The target is antibiotic biosynthesis monooxygenase from Actinomycetota, with the sequence: MLVVTRYVVPAEEADDFSGLAAAALEALTARPGCTAGWVGRAVDDATLWTLTTTWTNVGAYRRALSAYDVKVRAVPLMYRAVDEATAYEPIVTWSPGSGTQNHEPARSVDADAAHPGE

The starting nanobody, numbered sequentially rather than by an antibody scheme, is: QVQLQESGGGLVQPGGSLRLSCAASGFVFSLDTLYWVRQAPGEGREWVSVISASDGYTYYADSVKGRFTIARDNVKNTLYLLMDSLKSDDTAVYYCAASENLPFTFREVEHWGQGTQVTVSS

Structure prediction before any mutation:
Amino acid sequence: MLVVTRYVVPAEEADDFSGLAAAALEALTARPGCTAGWVGRAVDDATLWTLTTTWTNVGAYRRALSAYDVKVRAVPLMYRAVDEATAYEPIVTWSPGSGTQNHEPARSVDADAAHPGE
Amino acid sequence: QVQLQESGGGLVQPGGSLRLSCAASGFVFSLDTLYWVRQAPGEGREWVSVISASDGYTYYADSVKGRFTIARDNVKNTLYLLMDSLKSDDTAVYYCAASENLPFTFREVEHWGQGTQVTVSS
């Protein structure tokens, strides 16, 4: 599960935003099921920022959003995000250790049938 | 049937006050998270305020902080937005909304009201 939020930040607010984004990232990455995270700024547009996190699944991400520390430190920032799709299921991933991995997209019928007693 | 219905909008002078109400069905009101969202003419939507039932968490946009208050009435199944010190920039359609989980995109909102117009004009 990949979550990307984008922000348009006036240049005069950059230092304050950077601090808020770092605190948000710390709160999110402390949660069970967070697997990576970073704060980025566009190379060619200093007003565009991203907060990116990866999660073991959508449930881990949603449980993280219910945590009080995340609600205090991350949620207020995330409400400032550009209104666009933010949550993505991985289709293809690569890492130096595991190489390329293809992921079967979740389907509601198959997802329900895959865990009939687990 | 209407599951969320806003009321209390209108025309007000700068510095004035309004109380918006949102009557909710019992099922929709029992969802953990209730919201006020606004949209000004020619602009995108903005999250105004959020209240979570489970832990009492509240959020206010910086543009309204200190001037607006969100409140729940569990007896009447009603969400309120108390708006003080209104400014021309507060002119918008105000929507009541509800979800089980915190959405960060408007596409993720599970239930929307019809909206009520607030106009702040000198």

All structures and outcomes here are computed, and none is confirmed by experiment.

The first round changes binder Tyr59 to Gln in CDR2 and Leu102 to Val in CDR3. Tyr59 rests against target Pro76 and Tyr79, and Leu102 against target Lys71 and Val75. The prediction suggests poorer binding, so the starting design remains the template, the best design so far. Val102 keeps both partners, but Gln59 and binder Phe104 lose target Tyr79. Reduced cover of that ring may contribute, although neither edit is isolated.

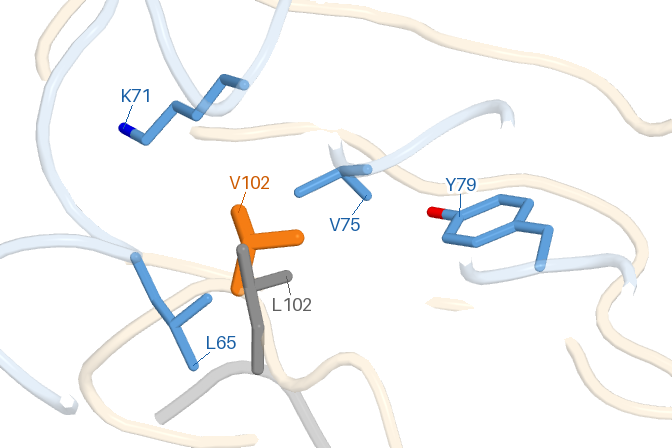
Leu102 to Val, with the old side chain gray, the new one orange, and target Leu65, Lys71, Val75 and Tyr79 blue. In every panel, a dashed line is a polar contact in that particular model; the text goes by what most predictions agree on, which may be fewer bonds.

The second round pairs Leu102 to Ile with Phe106 to Leu, a CDR3 position that contacts target Asp83 and makes a backbone hydrogen bond to it. The variant is expected to be less able to bind. Ile102 preserves the leucine's contacts, whereas Leu106 only grazes Asp83, a possible source of the loss.

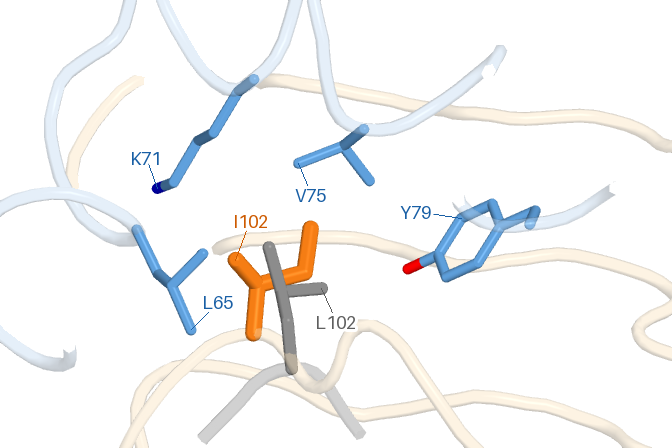
Leu102 to Ile, beside target Leu65, Lys71, Val75 and Tyr79.

Next, Leu102 to Met accompanies Asp55 to Met, replacing a CDR2 residue that forms a salt bridge with target Lys71. The binder loses much of its predicted affinity. No reliable complex emerges, so a cost from removing the charge pair is only an inference.

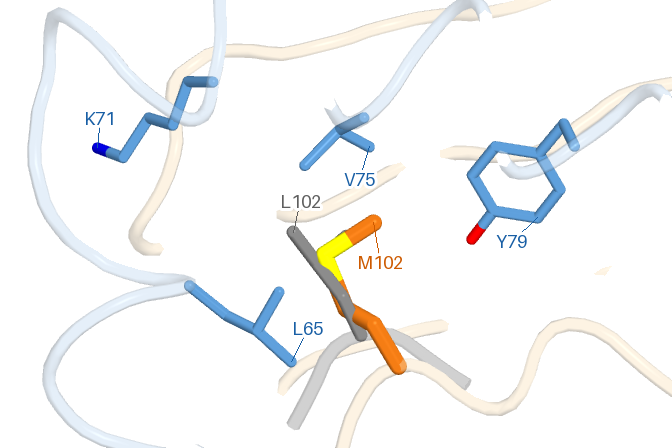
Leu102 to Met, beside target Leu65, Lys71, Val75 and Tyr79.

Round four changes Val50 to Leu and Tyr57 to Glu in CDR2. Val50 touches target Tyr79, while Tyr57 lies against target Lys71 and Val75 and hydrogen-bonds to the lysine's backbone. The computed result reads as a large loss in affinity. The binder's placement becomes uncertain; crowding by leucine or loss of the aromatic ring could each be responsible.

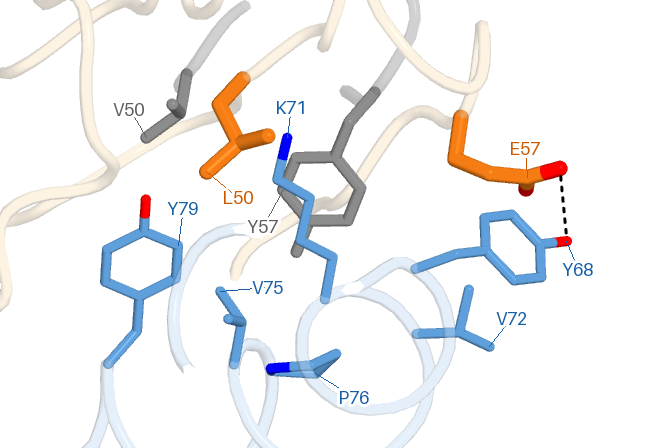
Tyr57 to Glu and Val50 to Leu, near target Lys71, Val75, Pro76 and Tyr79.

Round five tests Phe106 to Leu alone, at the contact with target Asp83. With this edit, the binder is predicted to underperform the template. Both the hydrogen bond and the packing survive, so the contacts do not explain the loss, but this edit could account for the second round's result.

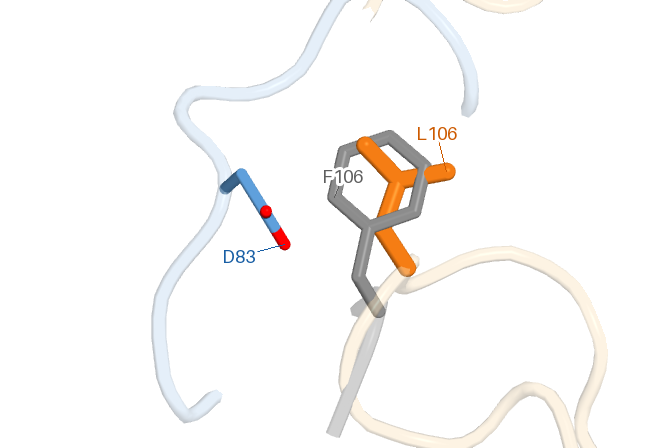
Phe106 to Leu, beside target Asp83.

Round six changes Tyr57 to Phe, removing the hydroxyl from the residue bonded to the backbone of target Lys71. The prediction suggests essentially unchanged binding, and the template stands. Phe57 loses the bond but still meets target Lys71 and Val75, implying that the hydroxyl is dispensable.

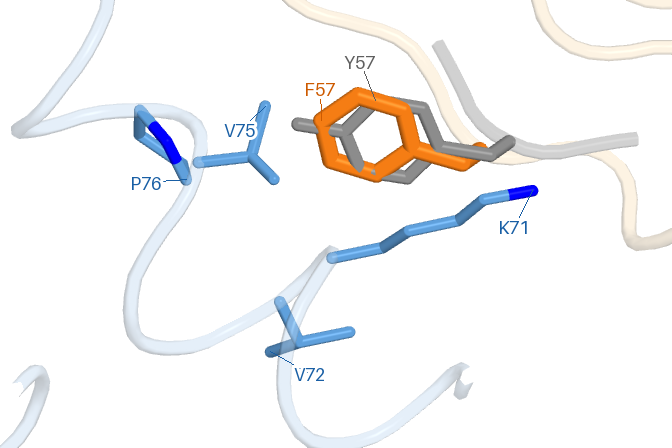
Tyr57 to Phe, beside target Lys71, Val72, Val75 and Pro76.

Round seven combines Tyr59 to Thr, over target Pro76 and Tyr79, with Asn101 to Glu, at a CDR3 position that scarcely reaches target Arg62. The pair is expected to leave the binder less able to bind. Glu101 gains a salt bridge to Arg62, but Thr59 loses Tyr79 and only brushes Pro76. A small side chain probably cannot replace the broad face of tyrosine, though either edit may be costly.

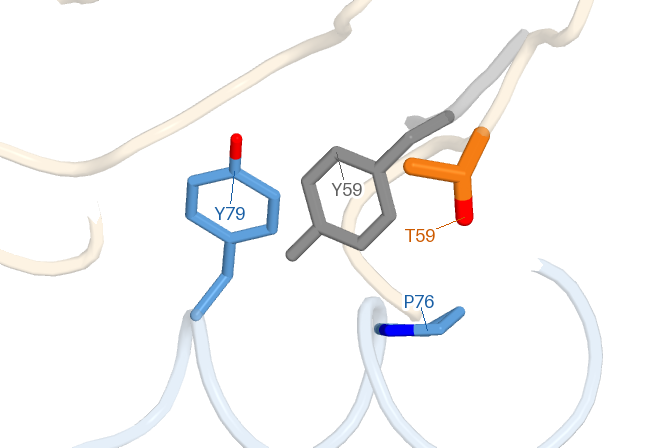
Tyr59 to Thr, beside target Pro76 and Tyr79.

In round eight, Tyr59 to Met alters the same contact, together with Phe106 to Leu beside target Asp83. Predicted affinity falls sharply, and no dependable bound arrangement remains. Since Phe106 to Leu alone costs less, the flexible methionine probably adds to the damage.

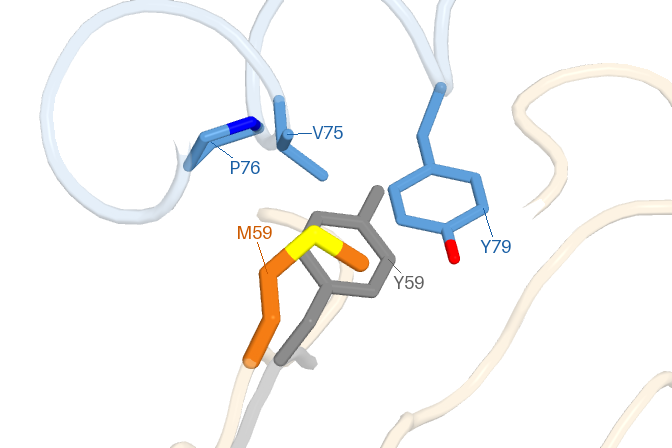
Tyr59 to Met, beside target Val75, Pro76 and Tyr79.

Round nine changes Pro103 to Val in CDR3, where the proline makes only marginal contact with target Tyr79. The computed result points to a gain in affinity, and the variant becomes the template. Val103 forms a backbone hydrogen bond to Tyr79, and binder Tyr35 also meets that ring. Proline lacks an amide hydrogen and restricts the backbone, so replacing it plausibly supplies a donor or lets the loop settle.

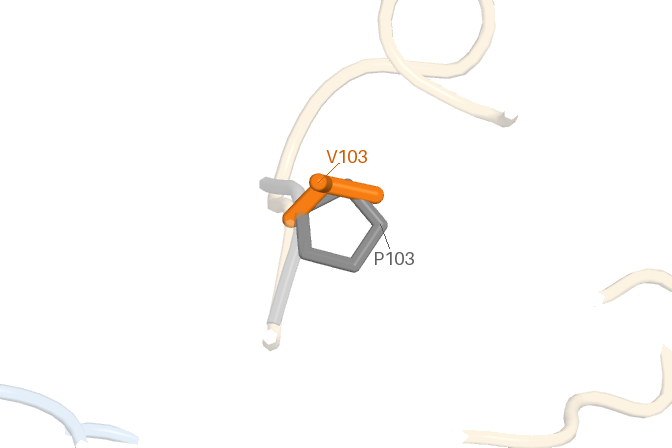
Pro103 to Val, with no target residue near enough to be drawn.

Round ten introduces Ser52 to Leu in CDR2 and Thr105 to Val in CDR3. Ser52 hydrogen-bonds to target Lys71, and Thr105 touches target Glu84. With both edits, the binder is expected to outbind the template, and both are carried forward. Leu52 trades the bond for packing against Lys71, Val105 contacts target Asp83 and Glu84, and binder Leu102 leaves Lys71 for target Leu65. Nonpolar groups may suit the carbon portions of these charged residues, but the credit cannot be divided.

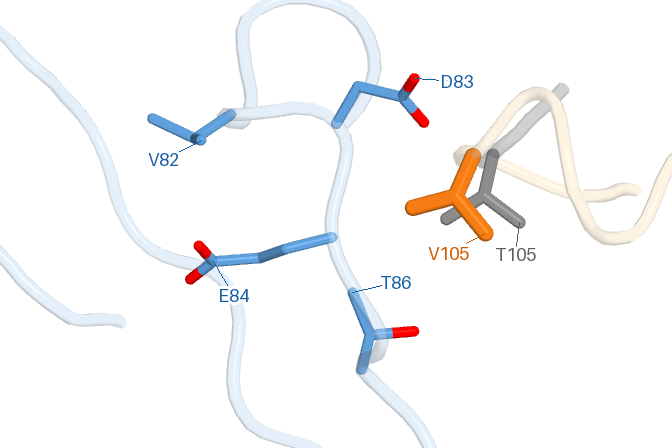
Thr105 to Val, beside target Val82, Asp83, Glu84 and Thr86.

Round eleven changes Val50 to Thr, against target Tyr79, and Glu108 to Asp, at a CDR3 position just within reach of target Thr86. The prediction suggests poorer binding. Thr50 adds a hydrogen bond to Tyr79 and Asp108 stays peripheral, while binder Tyr57 loses its bond to target Lys71 and its contact with target Val75. The new bond may not repay the cost of burying a hydroxyl.

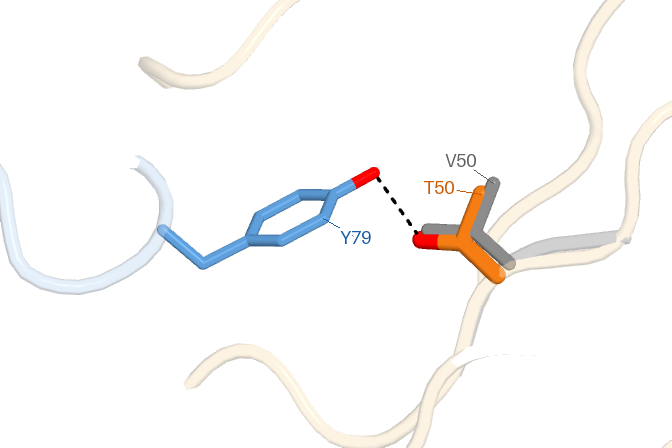
Val50 to Thr, beside target Tyr79.

Round twelve joins Tyr35 to Asp in CDR1 with Tyr59 to Phe. Tyr35 lightly touches target Tyr79, while Tyr59 covers both it and target Pro76. The variant is expected to be far less able to bind, and its position on the target is unresolved. A carboxylate near this hydrophobic patch may be unfavorable, but the missing hydroxyl at position 59 could also matter.

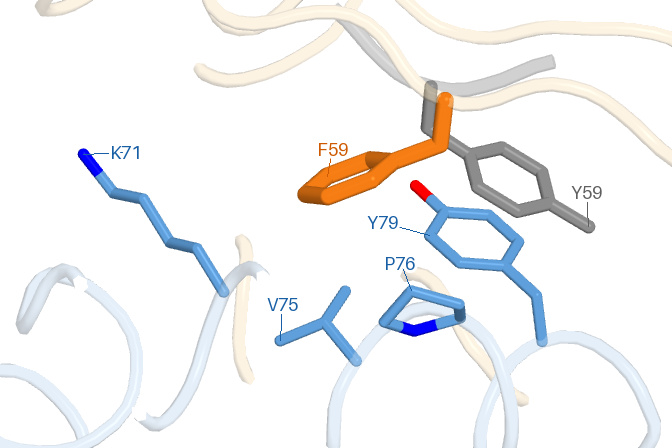
Tyr59 to Phe, beside target Lys71, Val75, Pro76 and Tyr79.

Round thirteen repeats Tyr57 to Phe on the current template, where the tyrosine still bonds to the backbone of target Lys71. The binder roughly keeps its predicted affinity, and the edit is not retained. Ring contacts with target Lys71 and Val75 persist and again appear sufficient.

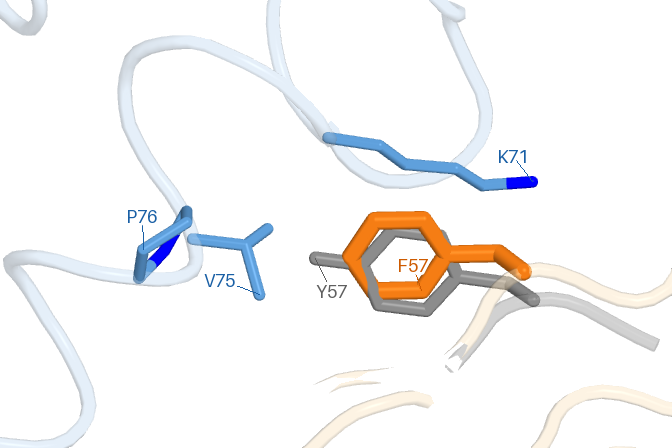
Tyr57 to Phe, beside target Lys71, Val75 and Pro76.

Round fourteen changes Phe104 to Arg in CDR3, where the ring sits among Leu65, Val75, Met78 and Tyr79 of the target's helices. The computed result indicates a large loss in affinity, with no trustworthy complex. This hydrophobic site probably cannot compensate a charged group for the water it must shed.

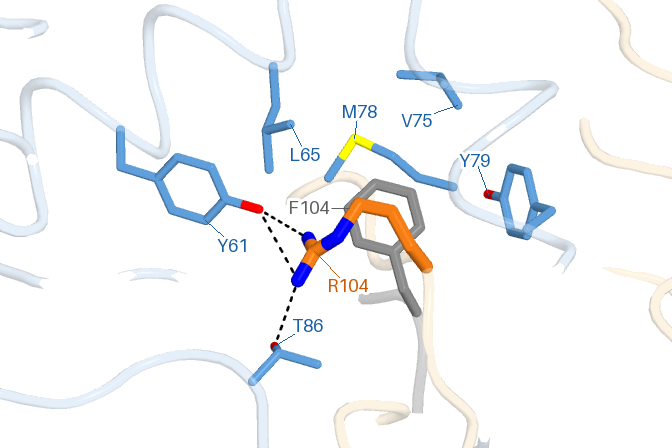
Phe104 to Arg, among target Tyr61, Leu65, Val75, Met78 and Tyr79.

Round fifteen changes Asn101 to Asp, at a position now resting against target Arg62. With this edit, the binder is predicted to fall short of the template. Asp101 keeps the contact and adds a salt bridge, so the contacts leave the loss unexplained; charge pairs do not always offset desolvation.

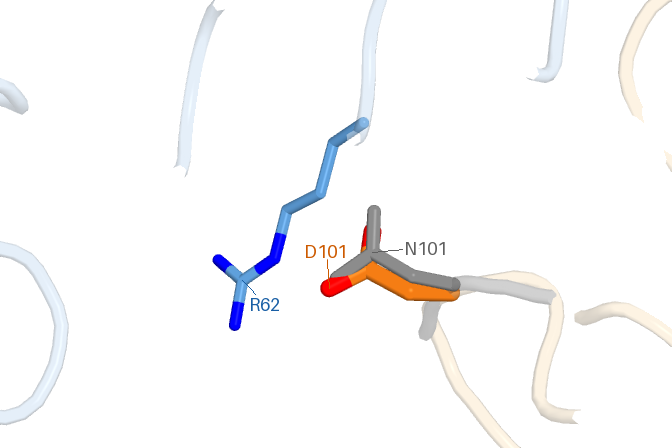
Asn101 to Asp, beside target Arg62.

Round sixteen combines Asn101 to His, next to target Arg62, with Phe104 to Leu in the hydrophobic site. The prediction suggests weaker binding. His101 finds no stable partner, and binder Val105 loses target Asp83 and Glu84. Leu104 retains the ring's neighbors but may fill the space less well, so either edit could contribute.

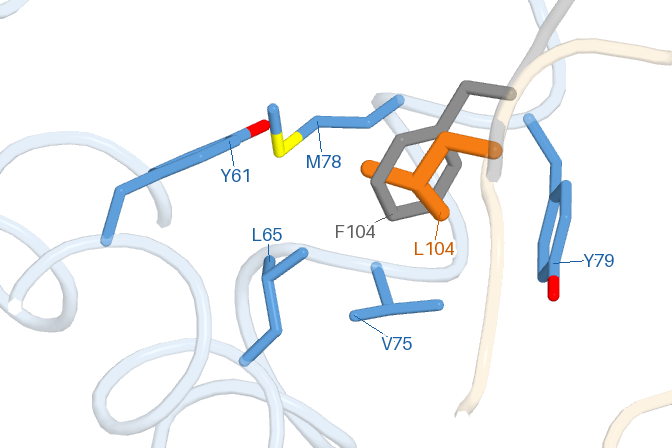
Phe104 to Leu, among target Tyr61, Leu65, Val75, Met78 and Tyr79.

Round seventeen changes Glu108 to Tyr, at the faint contact with target Thr86. The variant is expected to bind about as well, and the template stays. Tyr108 hydrogen-bonds to the backbones of target Thr86 and Ala87 and leans on the latter, while binder Val105 loses target Glu84. These changes may cancel.

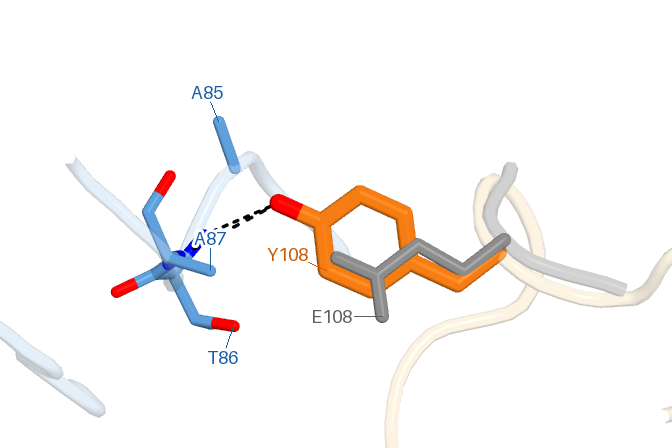
Glu108 to Tyr, beside target Ala85, Thr86 and Ala87.

Round eighteen pairs Tyr57 to Phe, against target Lys71 and Val75, with Leu102 to Glu, whose leucine now touches target Leu65. The binder gains predicted affinity, and both edits are kept. Phe57 retains Lys71, while Glu102 contacts and hydrogen-bonds to target Tyr79. Binder Arg107 and Glu108 gain hydrogen bonds to target Asp83 and Thr86, respectively. Because Tyr57 to Phe alone is neutral on this template, Glu102 probably drives the gain, perhaps by reseating CDR3.

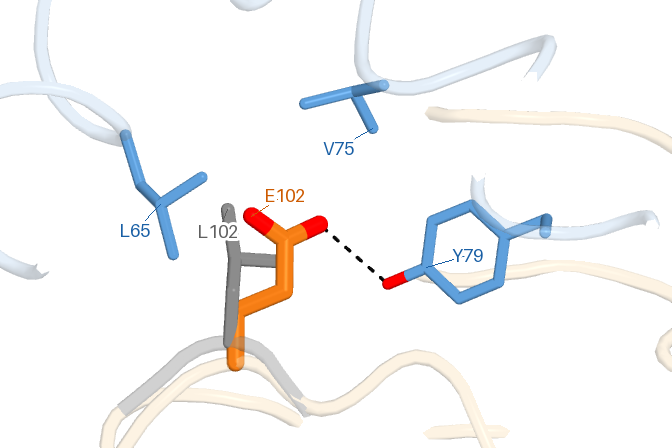
Leu102 to Glu, beside target Leu65, Val75 and Tyr79.

This design is the best overall and is predicted to bind far better than the start. It carries Ser52 to Leu, Tyr57 to Phe, Leu102 to Glu, Pro103 to Val and Thr105 to Val: QVQLQESGGGLVQPGGSLRLSCAASGFVFSLDTLYWVRQAPGEGREWVSVILASDGFTYYADSVKGRFTIARDNVKNTLYLLMDSLKSDDTAVYYCAASENEVFVFREVEHWGQGTQVTVSS

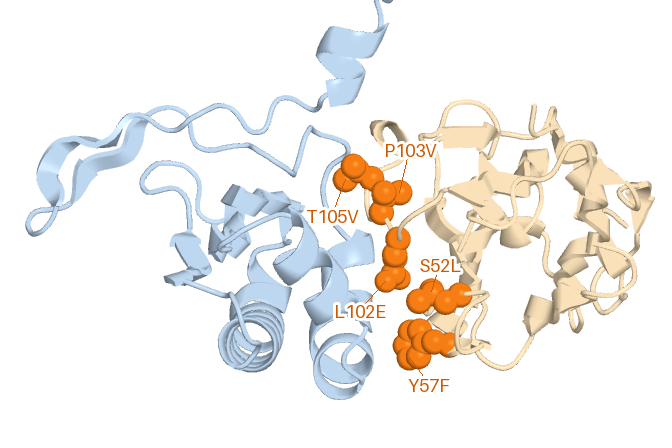
The final complex, with the target pale blue, the binder pale orange and side chains that differ from the start as orange spheres.

The predictions favor a binder that fills the target's hydrophobic helical site with Phe104 and surrounds target Tyr79. Binder Trp47, Val50 and Tyr59 supply aromatic and nonpolar surface around that ring, Glu102 offers a hydrogen bond, and valine is preferred to proline at position 103. Target Lys71 is met by an acid at binder position 55 and a ring at 57, with or without a hydroxyl. Binder Leu52 and Val105 are favored as a pair. Along the target loop from Asp83 to Thr86, binder Val105, Phe106, Arg107 and Glu108 provide packing and hydrogen bonds, joined by a salt bridge from framework Arg45.

The predictions disfavor arginine at binder position 104, leucine at 106 and aspartate at 101. Every replacement of binder Tyr59 or Val50 also fares worse, although always alongside another edit. An added salt bridge or hydrogen bond does not by itself ensure better predicted binding, and is best weighed against the packing around it.